A minibinder for a Brevundimonas pentapeptide repeat protein

Our target was a pentapeptide repeat-containing protein from an unclassified Brevundimonas, possibly just one domain of it: MTDISSAGGPADTPANRAIIDQTKFVKTAIWLPQYAVLHFNAGVHVIKNKVFEECLFEGPGVILALEGVRFENCNLGVASDPKSLLMRPVGPKVIGAVAFEECRFVRCRFAMISFTGHEPFMAEFEQMQSRGGGQ

We began with this 64-residue minibinder: SEYVPSEEYLDMIIEKVREFKKEGKDEETLLNYLKMMLAQADEEKHKKLFRKYIKKAEEIINGN

Computed backbone of the complex, before any changes:
Amino acid sequence: MTDISSAGGPADTPANRAIIDQTKFVKTAIWLPQYAVLHFNAGVHVIKNKVFEECLFEGPGVILALEGVRFENCNLGVASDPKSLLMRPVGPKVIGAVAFEECRFVRCRFAMISFTGHEPFMAEFEQMQSRGGGQ
Amino acid sequence: SEYVPSEEYLDMIIEKVREFKKEGKDEETLLNYLKMMLAQADEEKHKKLFRKYIKKAEEIINGN
């Protein structure tokens, strides 16, 4: 499993820009606070048009699922941790949430990550969280 | 109007800063994550909240 640990700092370095510009991640560990800060420092407030395949996302953090976000065969069961559900925002501006749009998460795992989005997504997410016990 | 994390959530981030400092991990990124929240906030009451937590994290990072 590779990771993005080489990214960091306030400078707009070639390494940092490469991570921001990367559109497909495969078998990569992504530390969400680091990924979020990297984009924010570059003036990017919504992470768009990415495919994450077999990645591990590590918190703390909140993923805000905007339009076009899909979770395909993902393990969201770790999100049943009560700490992972501390953030249930309603409204257009969510401070601290990392917004994604038109992104696919394929066979990804999530540790210490909360999820939020529009009500249809929240209903689906709650259903996914109960799935492990009722199959 | 803007939604901000609960103090319980922010306390969890502080405990992670403490853990990372002890383990020699990257607690500085967690501090920068709190600073991002401050930069995003528009309301003064929320800015005060984030400044409080930033100070807590800095004390841990610069302490023992």

The site on the target was largely nonpolar. It ran from Trp31 along a helix bearing Pro33, Ala36, Val37 and Phe40, and took in Pro60, Gly61, Met112 and the loop from Gly91 to Gly96. The binder met it with an N-terminal tail and three helices, chiefly the second. All the structures and binding effects here were computed, and none was measured.

A script chose mutations in the binder, and each variant was compared with the best design so far, the incumbent.

Introducing leucine 30 to tyrosine, alanine 41 to isoleucine and aspartate 42 to asparagine was predicted to make binding much weaker. The binder's Leu30 had rested on target Trp31 and Pro33, and its Asp42 had formed a salt bridge with target Lys93. Extra bulk or lost charge might have hurt, but this variant could not be placed reliably on the target.

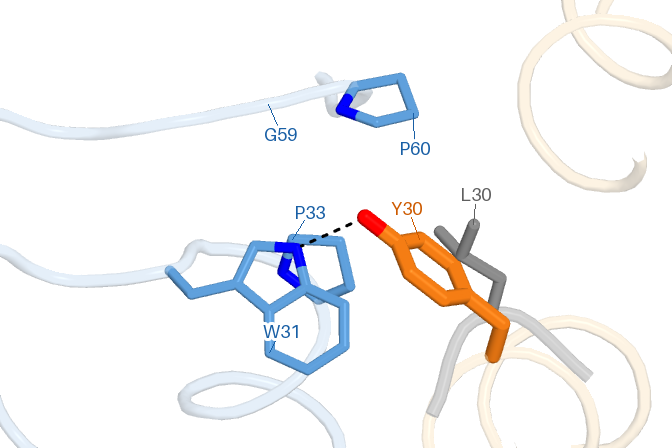
Leucine 30 to tyrosine near target Trp31 and Pro33, with the old side chain gray, the new one orange and target residues blue. The close-ups each come from a single predicted structure, whose polar contacts are dashed; some don't hold up in repeat predictions, and the text doesn't count them.

The variant with serine 1 to arginine, tyrosine 3 to isoleucine and threonine 29 to leucine was dropped, with far worse predicted binding. Arginine gained a backbone hydrogen bond to target Lys93, but isoleucine lost tyrosine's contacts with target Arg88, Pro89 and Val94. On the second helix, leucine missed target Pro33, which threonine had touched.

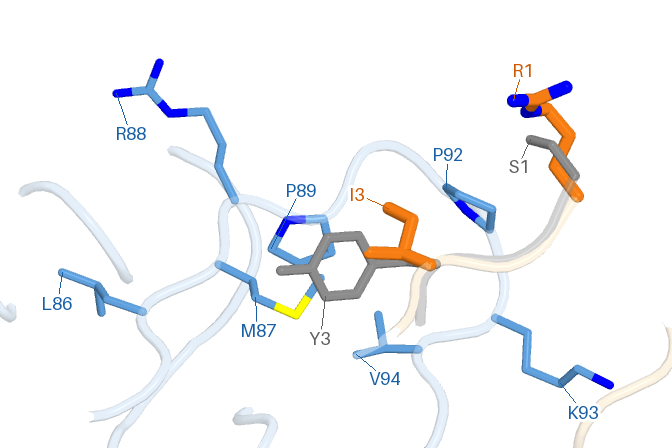
Tyrosine 3 to isoleucine and serine 1 to arginine, with target Met87, Arg88 and Lys93.

Given glutamate 8 to leucine and methionine 12 to tyrosine, modelled binding fell. Both sat in the first helix. Position 8 let go of target Leu86, while the new ring traded target Lys83 for Pro60 and Met112, so a greasier contact did not guarantee a gain.

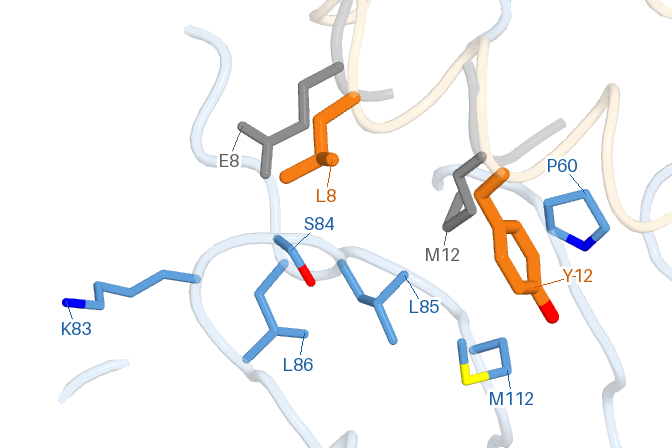
Methionine 12 to tyrosine and glutamate 8 to leucine, with target Pro60, Leu86 and Met112.

Glutamate 2 to aspartate, threonine 29 to alanine and leucine 30 to glutamine left the binder holding on far less tightly in the model. The shorter acid lost the salt bridge to target Lys93, and alanine no longer reached target Pro33 or Gln34. Glutamine kept leucine's contacts but put a polar amide against nonpolar rings, a plausible further cost.

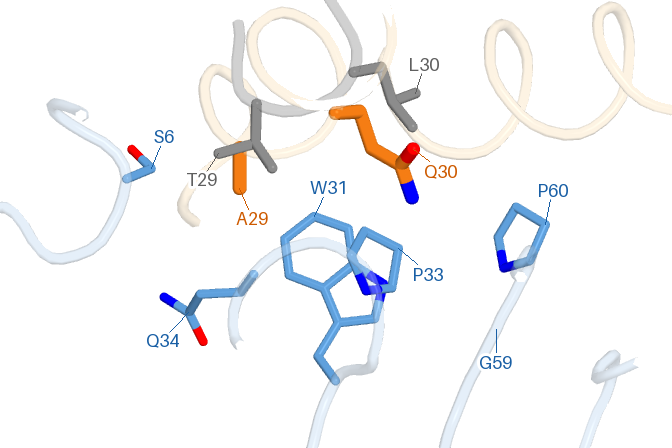
Threonine 29 to alanine and leucine 30 to glutamine, with target Trp31, Pro33 and Gln34.

Adding glutamate 8 to isoleucine, aspartate 26 to valine and glutamine 40 to serine was expected to weaken binding greatly. The first two lost touch with target Leu86 and Trp31, respectively. Serine kept the backbone hydrogen bond to target Lys93, but seemed too short to lie against Ile95 or bond to Gly96 as glutamine had.

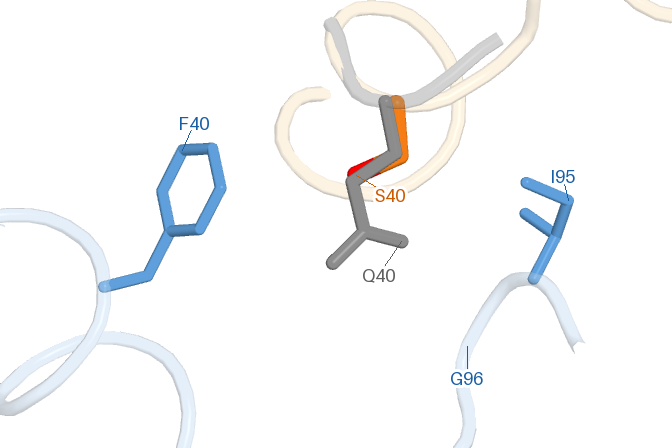
Glutamine 40 to serine, with target Phe40, Ile95 and Gly96.

The variant with tyrosine 33 to phenylalanine and methionine 36 to phenylalanine brought no predicted gain or loss. Position 33 gave up a hydrogen bond to the backbone of target Gly96 and picked up Ala36 and Val98, while position 36 lost target Ala36. These second-helix changes may have cancelled, and the starting design remained the incumbent.

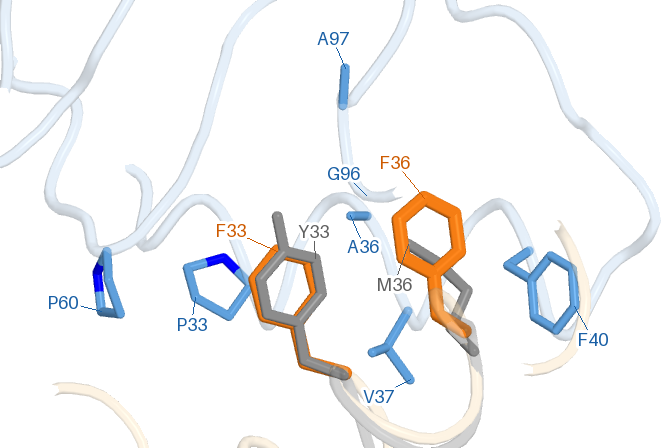
Tyrosine 33 and methionine 36, each to phenylalanine, with target Ala36, Val37 and Phe40.

With tyrosine 3 to isoleucine and tyrosine 9 to phenylalanine, predicted binding rose, and both were carried forward in a new incumbent. Isoleucine shed tyrosine's side-chain contacts but kept the backbone hydrogen bonds to target Lys93 and Ile95. Phenylalanine replaced a hydrogen bond to target Gly61 with packing against Pro60 and Gly61, which might have suited that nonpolar patch. Isoleucine 3 had also appeared in the second variant, so its companions there probably explained that loss.

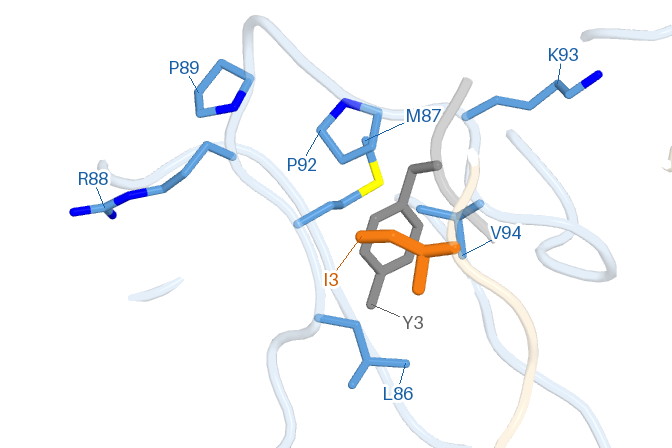
Tyrosine 3 to isoleucine, with target Met87, Arg88, Lys93 and Val94.

Proline 5 to aspartate, lysine 16 to methionine and asparagine 62 to phenylalanine probably left the binder less tightly bound, by the model's account. Methionine kept lysine's contacts with target Pro60 and Met112, and position 62 stayed clear of the target. The binder's Glu2, however, came away from target Lys93 and Ile95, perhaps because the tail had lost its stiffening proline.

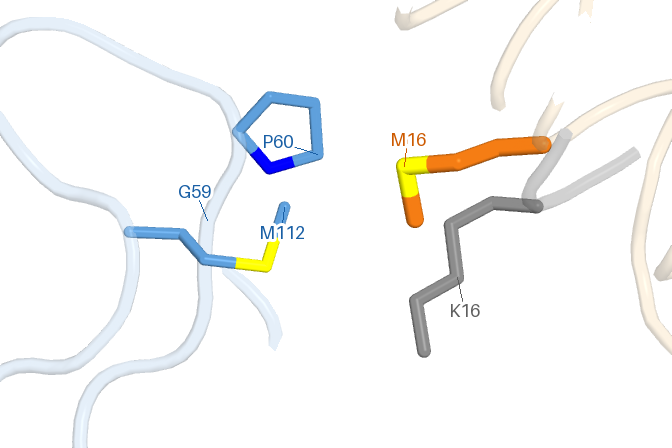
Lysine 16 to methionine, with target Pro60 and Met112.

Adding lysine 16 to leucine, tyrosine 33 to phenylalanine and lysine 45 to glutamate was predicted to tighten binding, and all three entered the incumbent. Leucine covered target Pro60 and Met112 as lysine had, without bringing a charge to them. Phenylalanine again exchanged the bond to target Gly96 for contact with Ala36, while position 45 made no lasting contact. A better nonpolar match was plausible, though no single mutation could take the credit.

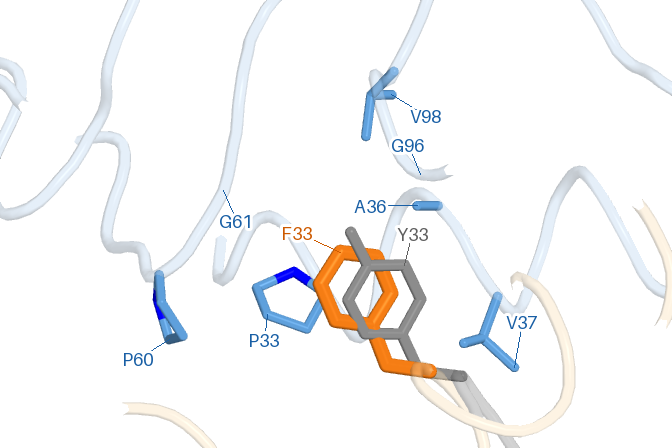
Tyrosine 33 to phenylalanine, with target Pro33, Ala36 and Val37.

The variant with isoleucine 3 to glutamine and phenylalanine 9 to tyrosine was computed to bind about equally well, so the incumbent stayed. Glutamine swapped packing on target Pro92 and Val94 for hydrogen bonds to the backbone of Arg88 and Val90. Tyrosine regained its bond to target Gly61 but lost Pro60. Polar contacts apparently made up for nonpolar ones.

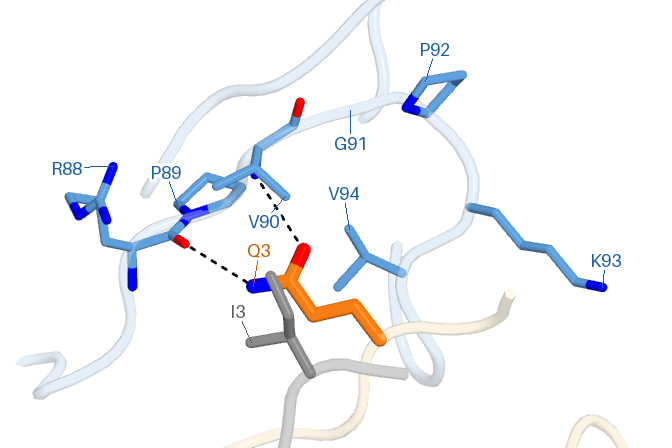
Isoleucine 3 to glutamine, with target Arg88, Val90, Pro92 and Val94.

Given threonine 29 to glutamine and phenylalanine 33 to tyrosine, modelled binding dropped. The restored hydroxyl bonded to target Gly96 again, but the ring left Ala36. Glutamine missed target Pro33, as leucine and alanine had, suggesting that threonine's compact, branched shape fitted that spot.

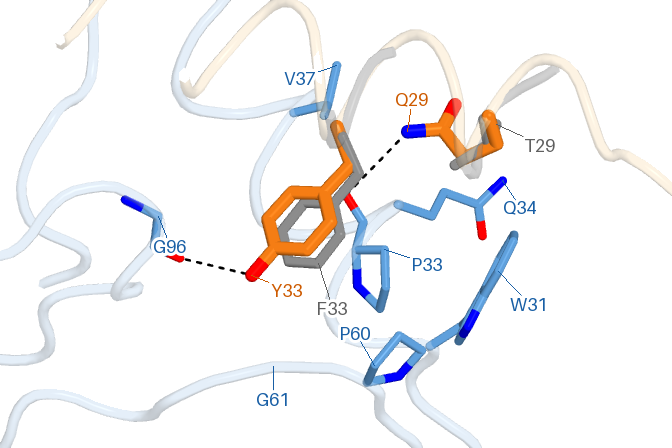
Phenylalanine 33 to tyrosine and threonine 29 to glutamine, with target Pro33, Gln34 and Gly96.

Isoleucine 13 to arginine and leucine 30 to phenylalanine left the binder far less tightly bound in the prediction. Both still touched target Pro60, but the binder's Phe9 lost that residue and Gly61, and its Asp26 lost target Trp31. Charge and bulk may have crowded this patch, despite a new salt bridge from binder Lys25 to target Glu58.

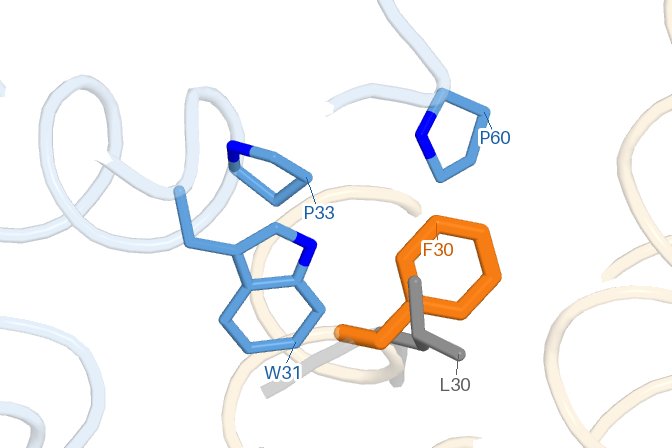
Leucine 30 to phenylalanine, with target Trp31, Pro33 and Pro60.

Adding glutamate 2 to arginine, proline 5 to threonine and aspartate 26 to asparagine was expected to make binding weaker. Asparagine stayed on target Trp31, but the binder shifted. The salt bridge from position 2 vanished, as did the backbone bonds from binder Ile3 to target Lys93 and Ile95. Repulsion between arginine and lysine, or the missing proline, could have released the tail.

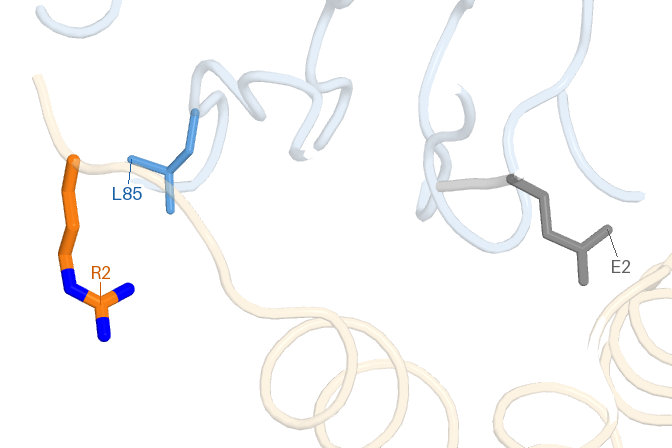
Glutamate 2 to arginine near target Leu85, with the old binder laid onto the new pose.

The variant with glutamate 2 to arginine and phenylalanine 33 to leucine was rejected, with much worse predicted binding. Arginine again gave up the salt bridge to target Lys93. Leucine kept target Pro33 but lost Ala36 and Val37, so a ring seemed necessary to span that helix face.

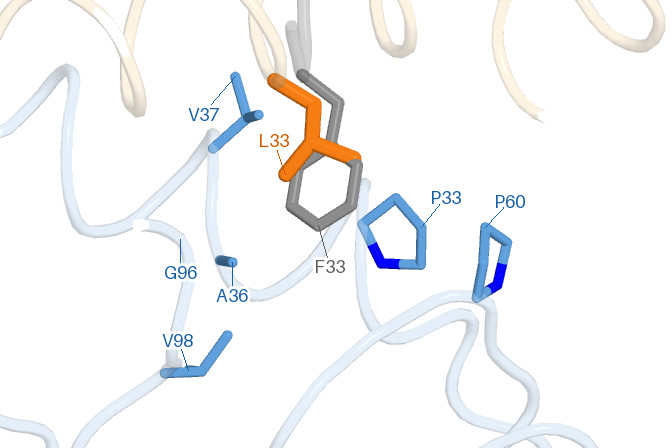
Phenylalanine 33 to leucine, with target Pro33, Ala36 and Val37.

With serine 1 to leucine and phenylalanine 50 to tryptophan, computed binding fell sharply. Position 1 still only grazed the target. Tryptophan, on the third helix, kept touching target Ile95, but binder Met37 lost that contact, perhaps displaced by the larger ring.

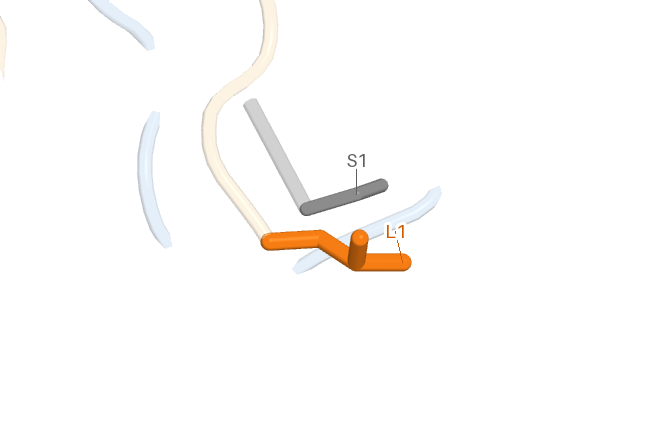
Serine 1 to leucine, with no target residue close enough to draw.

Methionine 36 to phenylalanine and alanine 41 to isoleucine left the binder gripping much less tightly in the model. The ring traded target Ala36 for Val98, and isoleucine pressed on target Ile95, which alanine had only brushed. Farther away, binder Leu30 lost target Pro33. Phenylalanine 36 had been tolerated in an earlier pairing, casting suspicion on bulk at loop position 41.

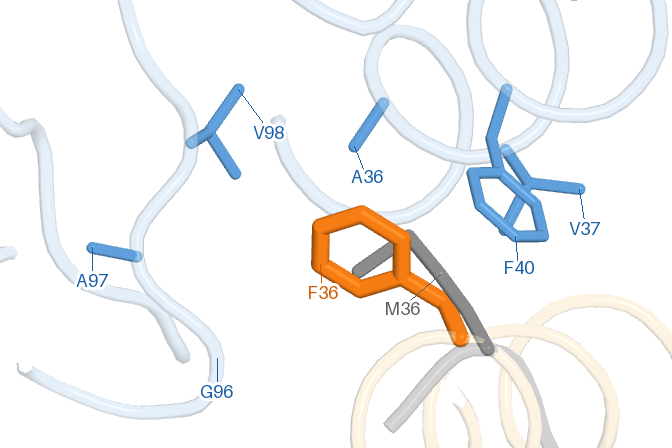
Methionine 36 to phenylalanine, with target Ala36, Phe40 and Val98.

Adding glutamate 2 to tyrosine and glutamate 8 to phenylalanine was predicted to weaken binding. Tyrosine still lay against target Lys93 and Ile95 but could not form the salt bridge, and phenylalanine found no partner. The binder's Gln40 also lost its backbone bond to target Lys93.

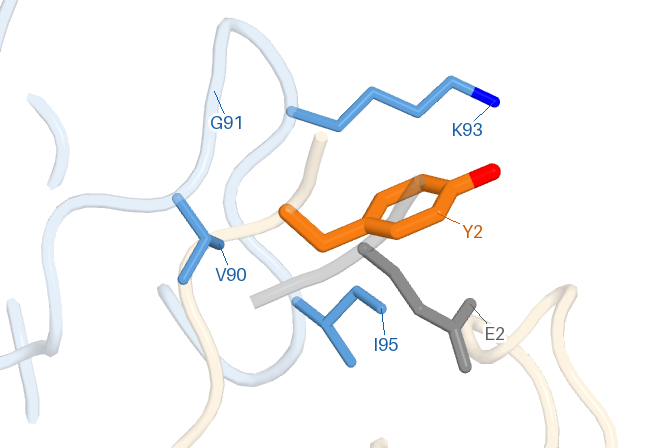
Glutamate 2 to tyrosine, with target Lys93 and Ile95.

The variant with phenylalanine 20 to histidine, leucine 30 to arginine and alanine 41 to valine was discarded, with far poorer predicted binding. Histidine stayed on target Trp31, and valine met target Ile95. Arginine lost target Pro33 and Pro60, whose nonpolar rings offered nothing to its charge.

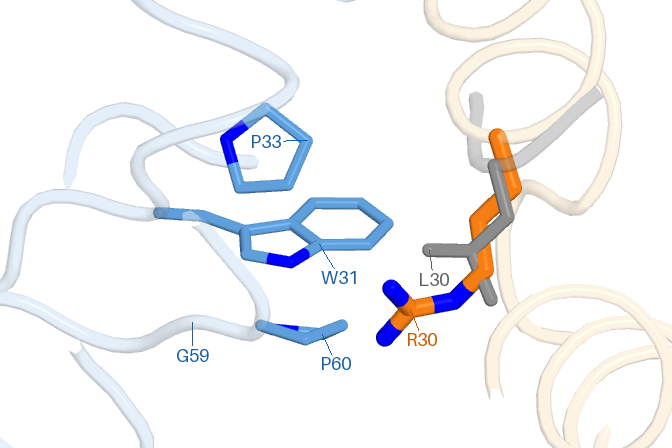
Leucine 30 to arginine, with target Trp31, Pro33 and Pro60.

The best design overall therefore carried tyrosine 3 to isoleucine, tyrosine 9 to phenylalanine, lysine 16 to leucine, tyrosine 33 to phenylalanine and lysine 45 to glutamate. It had a confidently modelled interface and was predicted to bind far better than the start: SEIVPSEEFLDMIIELVREFKKEGKDEETLLNFLKMMLAQADEEEHKKLFRKYIKKAEEIINGN

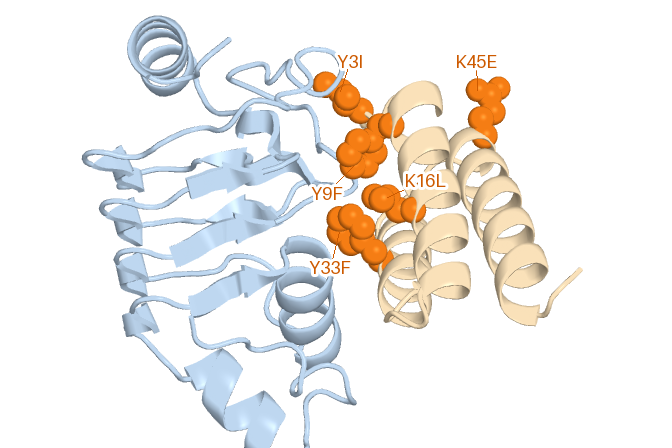
The final complex, with the target pale blue, the binder pale orange and side chains that differ from the start as orange spheres.

So what did this target want? Bearing in mind that mutations always came in groups, the predictions favored a close-fitting nonpolar face. On the binder, that meant Phe33 across target Pro33, Ala36 and Val37, Leu30 among target Trp31, Pro33 and Pro60, and compact Thr29 beside it. Binder Phe9, Ile13 and Leu16 covered target Pro60, though tyrosine could also serve at position 9.

At the target's loop, the predictions favored binder Glu2 and Asp42 pairing with Lys93, and binder Gln40 reaching Ile95 and Gly96. In the binder's tail, they favored keeping Pro5 and the backbone hydrogen bonds of position 3, where the side chain could vary. They argued against losing the glutamate at position 2, shortening 40, replacing the ring at 33, putting polarity or bulk at 30, and enlarging 41 or 50 next to target Ile95.